Designing a minibinder against a UVR domain-containing protein

The chemical problem here is how to cover a surface where greasy and polar groups sit side by side. The target, a UVR domain-containing protein from Bacteroidota, presents aromatic and aliphatic side chains among histidines, glutamine and arginine, on helices and neighboring loops. A binder must bury the former without stranding the latter.

The target sequence: MQELKGFYDIQKMLLEPRHLFHCAEMMGSSINDQGEKLIDEKARKQYQQKILELQNDIYEAENTSDFVTAEKLQAEYDQLVEHLSRSLGLKGKTRETGGTIEKARSAITWRIRNAIARIEQHHPLLGAHLSNAIKTGILCSYQPDREVNWVTS

The starting 94-residue minibinder: MKKEKFRKGLEKIGATLIKNGVADPESAEKIVRKAAEYVDSDGDVTLTFKVENDGKEFEVSIILFKDGDQVFIISVVATENIFEPLEKFNVRRN

Predicted starting complex, target first:
């Protein structure tokens, strides 16, 4: 178990609502083996905006039972996430069992969900909020359905 | 060393409670002092305080998560109804 690391992951996400953190970055691994990022911050923000738009569009399609549209949008989302991963220097390994990105995704998901479960034991309403608002996967984020004010030290 | 960081974290929580109108200085100091008694506890701790300030009632929860010498602190501020699952949620965390 990653003792307190999941709590620090959650803290980071709460400070930047709706920001998409790549699981490899959260593990502290160098995404660019050459020591520098392959994508500038402006391009990264454009990817994040498009991915967030797709997430909302998928949610709306599912809520209106338009599953054909939802499937099409999910495919677009998956392609964009894979492209972002490659642009961050993680070429071609997102789908392989035991690959670097998959190991990071699995480890990050587990330690975040474990931390949320631990919070829920002590504060069920906060745990439920975090369970619903924290999205895990290759991209992790805090996406609350209403405004919440966080103060961190 | 861990005790100094722990106390600084609690002091920041206390200052935040005052700044946001949740607690007066006396109440914030009591919360900080009580939570500080648990710096060396063997497990996770939840402390809940009911606080009144300016005619408003708040519930402040301080949760201490322990891992050996390390502690992670979560503070949560709620009014009487803020944690009803469908209405409104306002959370403060240090």
């Amino acid at each position: 178990m990653q003792e307190l690391k999941g709590f620090y992951d959650i803290q980071k996400m709460l400070l930047e609502p709706r920001h998409l953190f790549h699981c490899a970055e959260m593990m502290g691994s160098s995404i660019n083996d050459q020591g520098e990022k392959l994508i500038d911050e402006k391009a990264r923000k454009q990817y994040q905006q498009k991915i967030l738009e797709l997430q909302n569009d998928i949610y709306e399609a599912e809520n209106t039972s338009d599953f054909v549209t939802a499937e099409k949008l999910q495919a677009e989302y998956d392609q964009l996430v894979e492209h972002l991963s490659r642009s961050l220097g993680l070429k071609g390994k997102t789908r392989e069992t035991g690959g670097t990105i998959e190991k990071a995704r699995s480890a990050i998901t587990w330690r975040i969900r474990n931390a949320i479960a631990r919070i829920e034991q002590h504060h069920p309403l906060l745990g439920a909020h975090l369970s619903n608002a924290i999205k895990t996967g290759i991209l992790c984020s805090y996406q609350p359905d209403r405004e919440v004010n966080w103060v961190t030290s | 060393m861990k005790k100094e960081k722990f106390r600084k974290g609690l002091e920041k929580i206390g200052a935040t409670l005052i700044k946001n109108g949740v607690a007066d200085p006396e109440s914030a100091e009591k919360i900080v002092r009580k939570a500080a008694e648990y710096v060396d506890s063997d497990g996770d701790v939840t402390l809940t305080f009911k606080v009144e300030n300016d005619g408003k009632e708040f519930e402040v929860s301080i949760i201490l998560f322990k891992d050996g010498d390390q502690v992670f602190i979560i503070s949560v501020v709620a009014t009487e109804n803020i944690f009803e699952p469908l209405e409104k949620f306002n959370v403060r965390r240090n």

All structures and binding outcomes here are computed; none is measured. At the outset, the binder's F65 rests against target F7, R118, I119 and H122, and its F72 against target F7, Y8 and Q11. Binder D44 forms a salt bridge with target R118, and binder T46 hydrogen-bonds to target H122. Each step is made on, and compared with, the current lead, initially this design.

Step 1, I63->L/F65->Y, flags a large predicted loss of affinity. These second-strand residues both touched the target's H122, and the variant cannot be placed reliably. A new hydroxyl or altered branching could disturb a close fit, but the two are not separated.

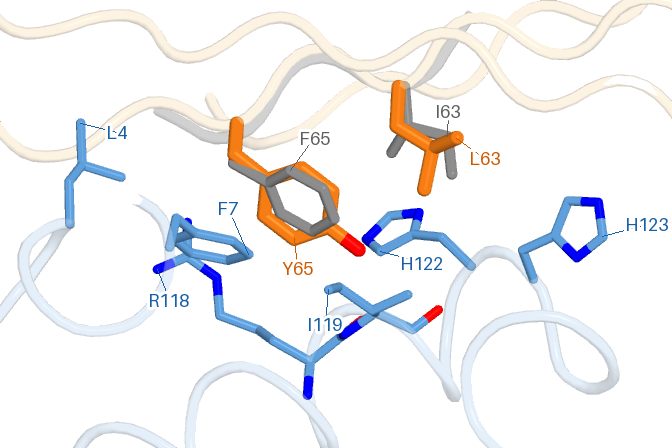
F65->Y and I63->L overlaid on the earlier pose near target F7, R118, I119 and H122, with old side chains gray, new ones orange and target residues blue. Throughout, dashed lines are the polar contacts of just the one model drawn; the text counts only contacts that most of the models share.

Once F72->R is introduced, the predicted interaction weakens sharply. No dependable pose remains. This third-strand ring lay against the target's F7 and Y8, and a flexible, charged side chain is probably a poor match for that aromatic patch.

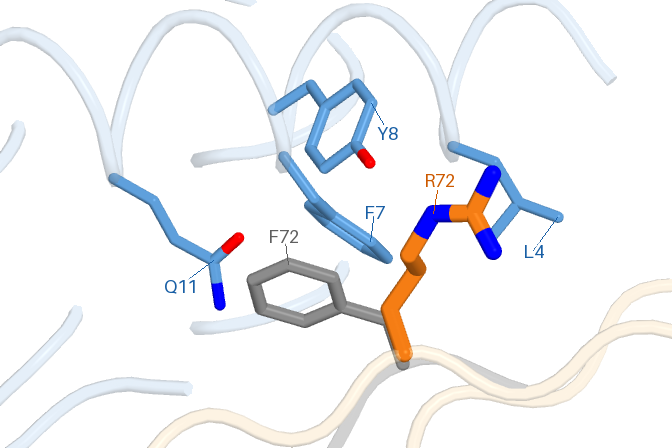
F72->R beside target L4, F7, Y8 and Q11.

D44->V/F83->L may render the binder far less potent, by prediction. Valine cannot keep the loop's salt bridge to target R118, and leucine replaces a fourth-strand ring that touched target L125. The complex is too uncertain to apportion blame.

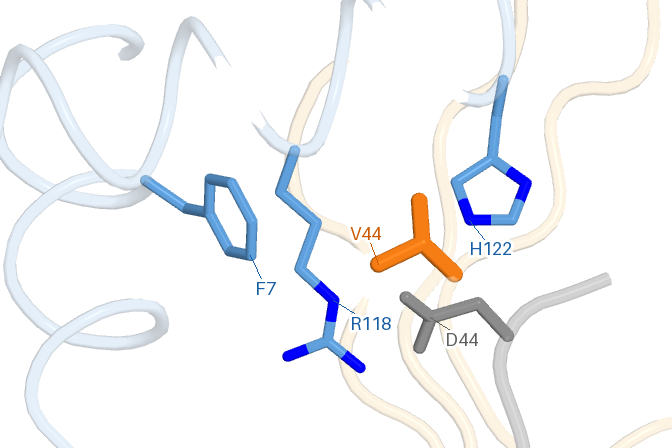
D44->V beside target F7, R118 and H122.

For P85->L, the prediction signals an affinity gain, and this becomes the current lead. Neither residue touches the target consistently, so direct contacts do not explain it. Leucine restores the backbone NH that proline lacks, which may suit the fourth strand.

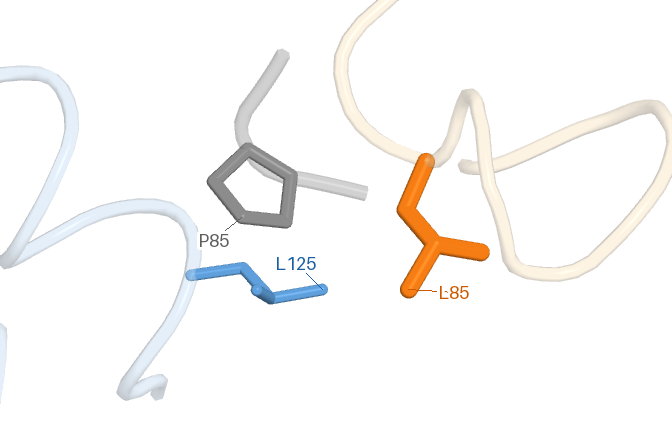
P85->L near target L125, with the old binder overlaid on the new pose.

With I74->A/F89->Q, the modelled interaction becomes much weaker. No credible pose emerges. Binder I74 leaned on target I119, whereas F89 has no persistent contact in the current lead. Alanine might leave a hydrophobic gap, though glutamine could also contribute.

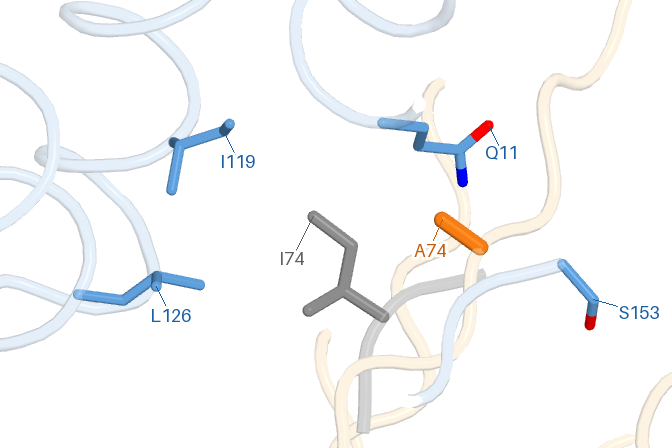
I74->A with target Q11, I119, L126 and S153.

V45->F/L85->M is expected to leave the binder far less potent. Binder V45 only grazed target H122 and L85 had no lasting contact, so the failure to find a reliable pose has no obvious interface explanation.

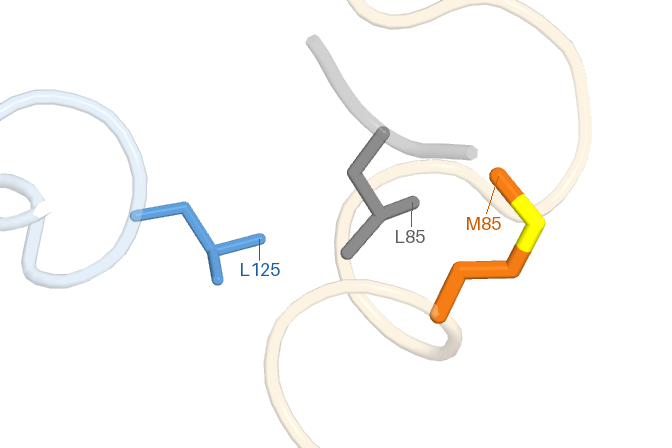
L85->M overlaid on the earlier pose near target L125.

F65->M raises the prospect of a large loss in computed affinity. This substitution alone leaves the docking uncertain. Methionine is still hydrophobic, so the site among target F7, R118, I119 and H122 seems to need the shape of a phenyl ring as well.

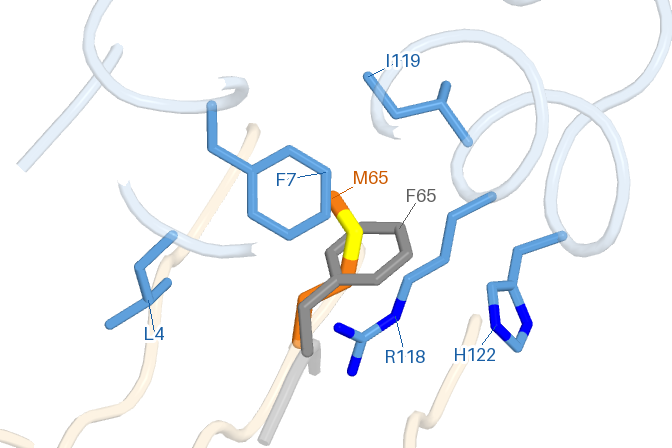
F65->M among target L4, F7, R118, I119 and H122.

After F72->M, the predicted interaction weakens greatly. Methionine reaches target L4, F7 and Y8, just as phenylalanine does in the current lead, but the binder shifts. Touching the same neighbors is apparently no substitute for laying a flat ring against them.

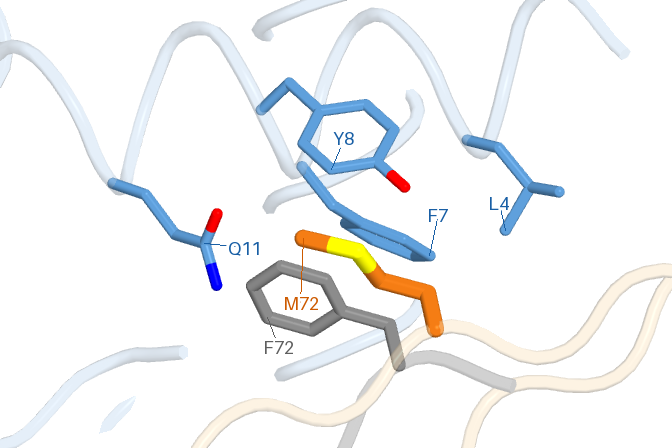
F72->M beside target L4, F7, Y8 and Q11.

I63->Y/N94->F is predicted to make the binder much less potent. There is no trustworthy pose. Tyrosine may crowd target H122 and H123, where isoleucine sat, but the change at the terminus, which had no regular contact, cannot be excluded.

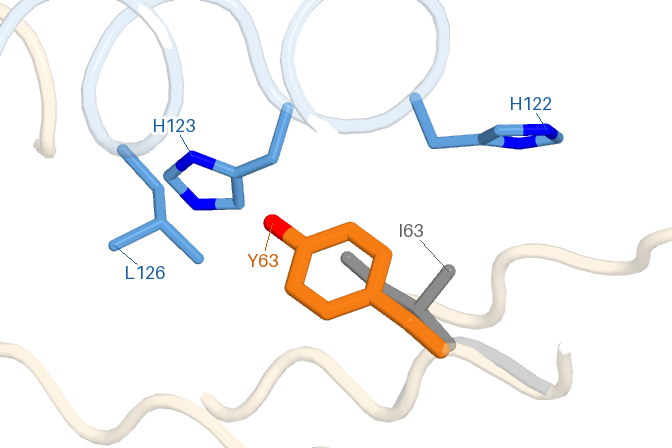
I63->Y overlaid on the earlier pose near target H122, H123 and L126.

The forecast for V45->H/F89->L is a large affinity loss. Histidine loses valine's faint touch on target H122, and leucine merely brushes target D145. The binder moves: its V76 trades target H123 for W150 and its E87 meets target L125, while its T46 and I63 let go of target H122. These peripheral substitutions seem to act by dislodging more central contacts.

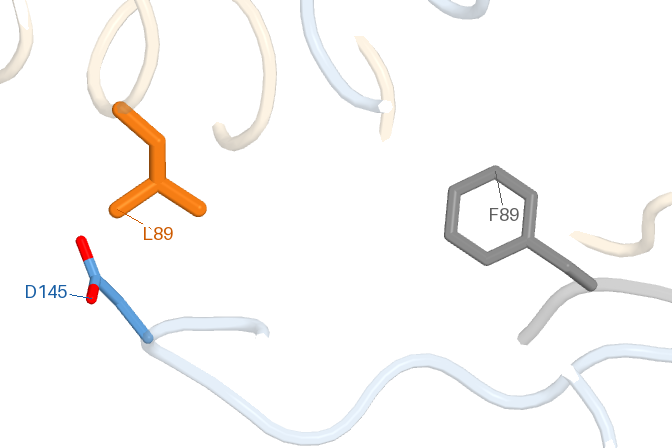
F89->L near target D145, with the old binder overlaid on the new pose.

Once T46->A/D67->Q is in place, the modelled interaction weakens substantially. Alanine touches target H122 without threonine's hydrogen bond, and glutamine keeps target L4 but loses Q2. In the shifted pose, binder Q70 takes up contact with target L4 as binder F72 leaves it. Either substitution could be responsible.

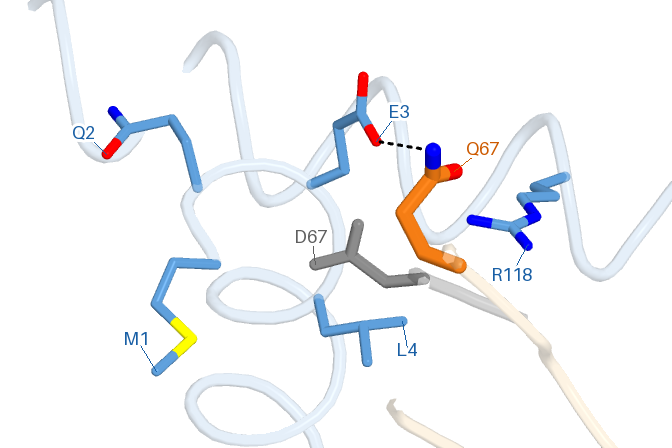
D67->Q near target Q2, E3, L4 and R118.

L86->G/K88->M may render the binder far more potent, according to the prediction, and it becomes the current lead. Before, L86 only skimmed target L126 and K88 had no stable partner. Now G86 makes backbone-to-backbone hydrogen bonds with target N149 and V151, while M88 nestles against target F7, I10 and Q11 and hydrogen-bonds to Q11 through the backbone. Binder N20 gains a hydrogen bond to target N149, and binder F83 gains a backbone bond to target R146 and contact with W150. Glycine plausibly lets the fourth strand approach the target's loop while methionine anchors it on the helix, though neither is tested alone.

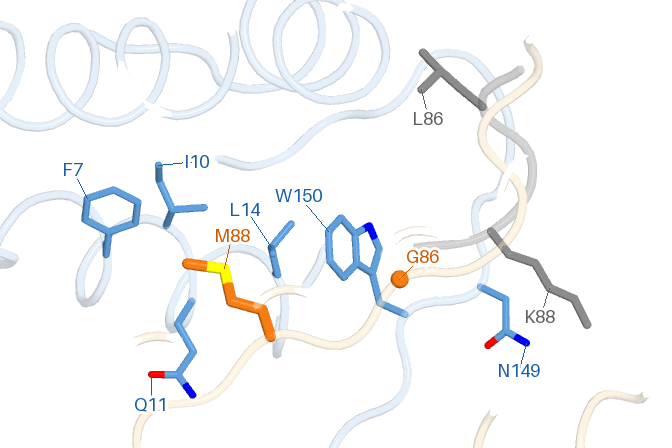
K88->M and L86->G near target F7, I10, Q11 and N149, with the old binder overlaid on the new pose.

For N20->Y, the call is essentially no change in predicted affinity, so the current lead stays. On the first helix, a hydrogen bond to target N149 gives way to ring contacts with N149 and V151, and binder M88 also reaches target L14. The exchange looks about even.

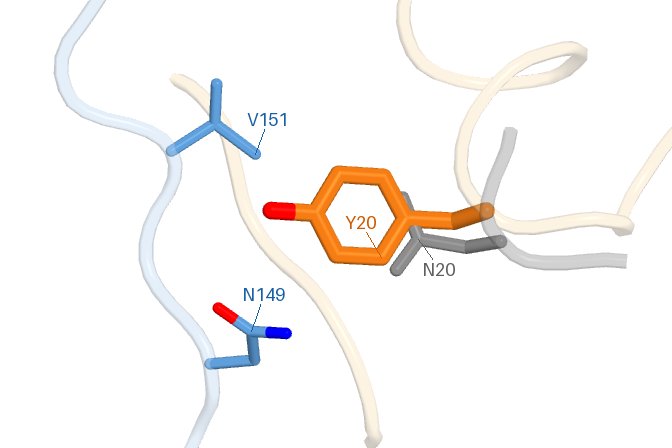
N20->Y beside target N149 and V151.

With T46->A/F83->I, the computed interaction strengthens, giving a new current lead. Isoleucine retains target L125, L126 and V148, but gives up H129, W150 and the backbone bond to R146; binder N20 also loses its bond to target N149. Alanine again touches target H122 without a hydrogen bond, but binder D44 now supplies one, and binder S61 bonds to target H123. The histidines' new partners may offset the losses, though credit belongs to the pair. T46->A has now appeared in both a loss and a gain, so context matters.

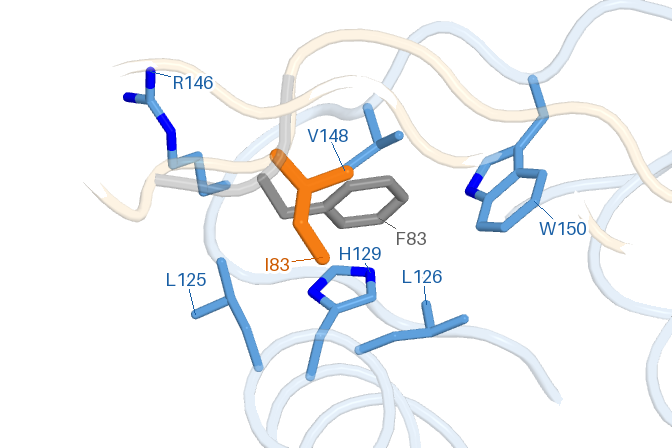
F83->I among target L125, L126, H129 and V148.

D44->P/N81->M is expected to make the binder far less potent. The pose becomes unreliable. Proline can provide neither the salt bridge to target R118 nor aspartate's hydrogen bond to H122, and it constrains the loop. Binder N81 scarcely met target L125, though its replacement may matter too.

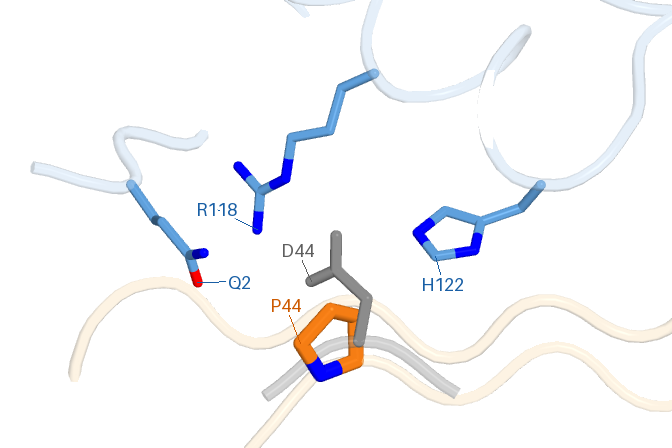
D44->P overlaid on the earlier pose near target R118 and H122.

I63->H/F65->Q points to a steep fall in predicted affinity. No convincing complex forms. Polar groups replace the hydrophobic side chains covering target F7, I119, H122 and H123, and burying them without good partners is probably costly.

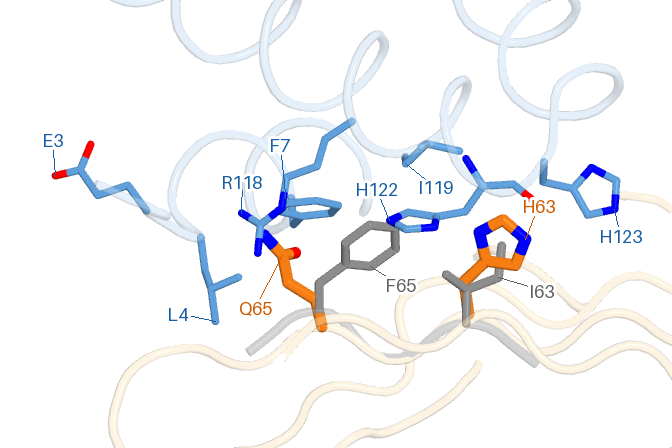
F65->Q and I63->H overlaid on the earlier pose near target F7, I119, H122 and H123.

Once F72->T/I82->E is introduced, the predicted interaction weakens. Threonine keeps only target F7, losing L4, Y8 and Q11. Glutamate turns isoleucine's contact with target R146 into a salt bridge, binder D67 gains one with target R118, and binder N90 moves its hydrogen bond from target Y8 to Q11. The new charge pairs apparently do not repay the missing ring.

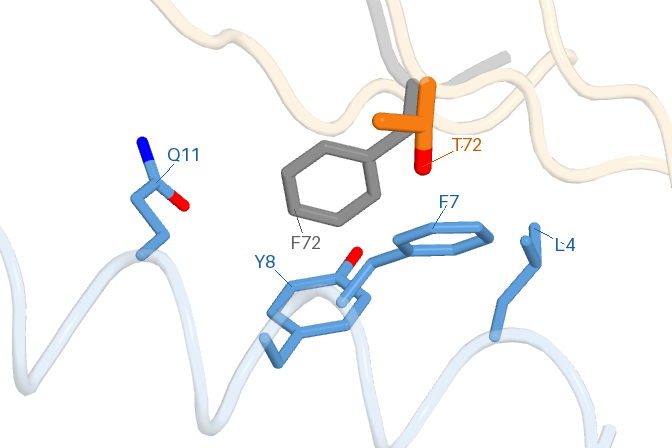
F72->T beside target L4, F7, Y8 and Q11.

D44->L may leave the binder much less potent in the model. Leucine still touches target R118 and H122, but the salt bridge and hydrogen bond are gone. Binder I63 and F65 also lose target H122, and binder E84 loses its backbone pairing with target N149. This single substitution suggests that the carboxylate helps position the wider interface.

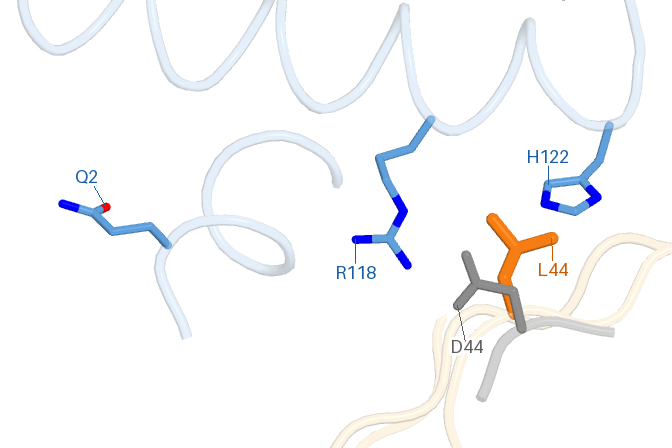
D44->L beside target R118 and H122.

The best design overall carries T46->A/F83->I/P85->L/L86->G/K88->M. Its interface is modelled with confidence, and its predicted binding is far better than at the start.

Its sequence: MKKEKFRKGLEKIGATLIKNGVADPESAEKIVRKAAEYVDSDGDVALTFKVENDGKEFEVSIILFKDGDQVFIISVVATENIIELGEMFNVRRN

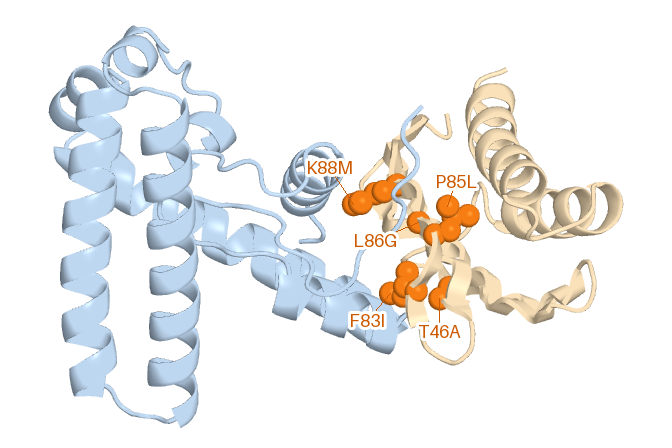
The final complex, with the target pale blue, the binder pale orange and side chains that differ from the start as orange spheres.

The predictions favor a hydrophobic center with well-placed polar partners around it. On the binder, that means phenylalanine at 65 against target F7, R118, I119 and H122, and at 72 against target L4, F7, Y8 and Q11. Isoleucines at binder 63 and 74 flank them, although neither is varied alone. Binder D44 supplies the carboxylate for target R118 and H122, with A46 alongside and S61 bonding to target H123.

Along the binder's fourth strand, the models favor leucine over proline at 85, glycine at 86 together with methionine at 88, and isoleucine at 83 in combination with A46. This arrangement pairs the backbone with target N149 and V151, sets methionine against target F7 and I10, and covers target L125, L126 and V148. Binder position 20 accepts asparagine or tyrosine. The predictions argue against removing the charge at 44, replacing either central ring with a flexible or polar side chain, or assuming that a residue with little target contact is free to change.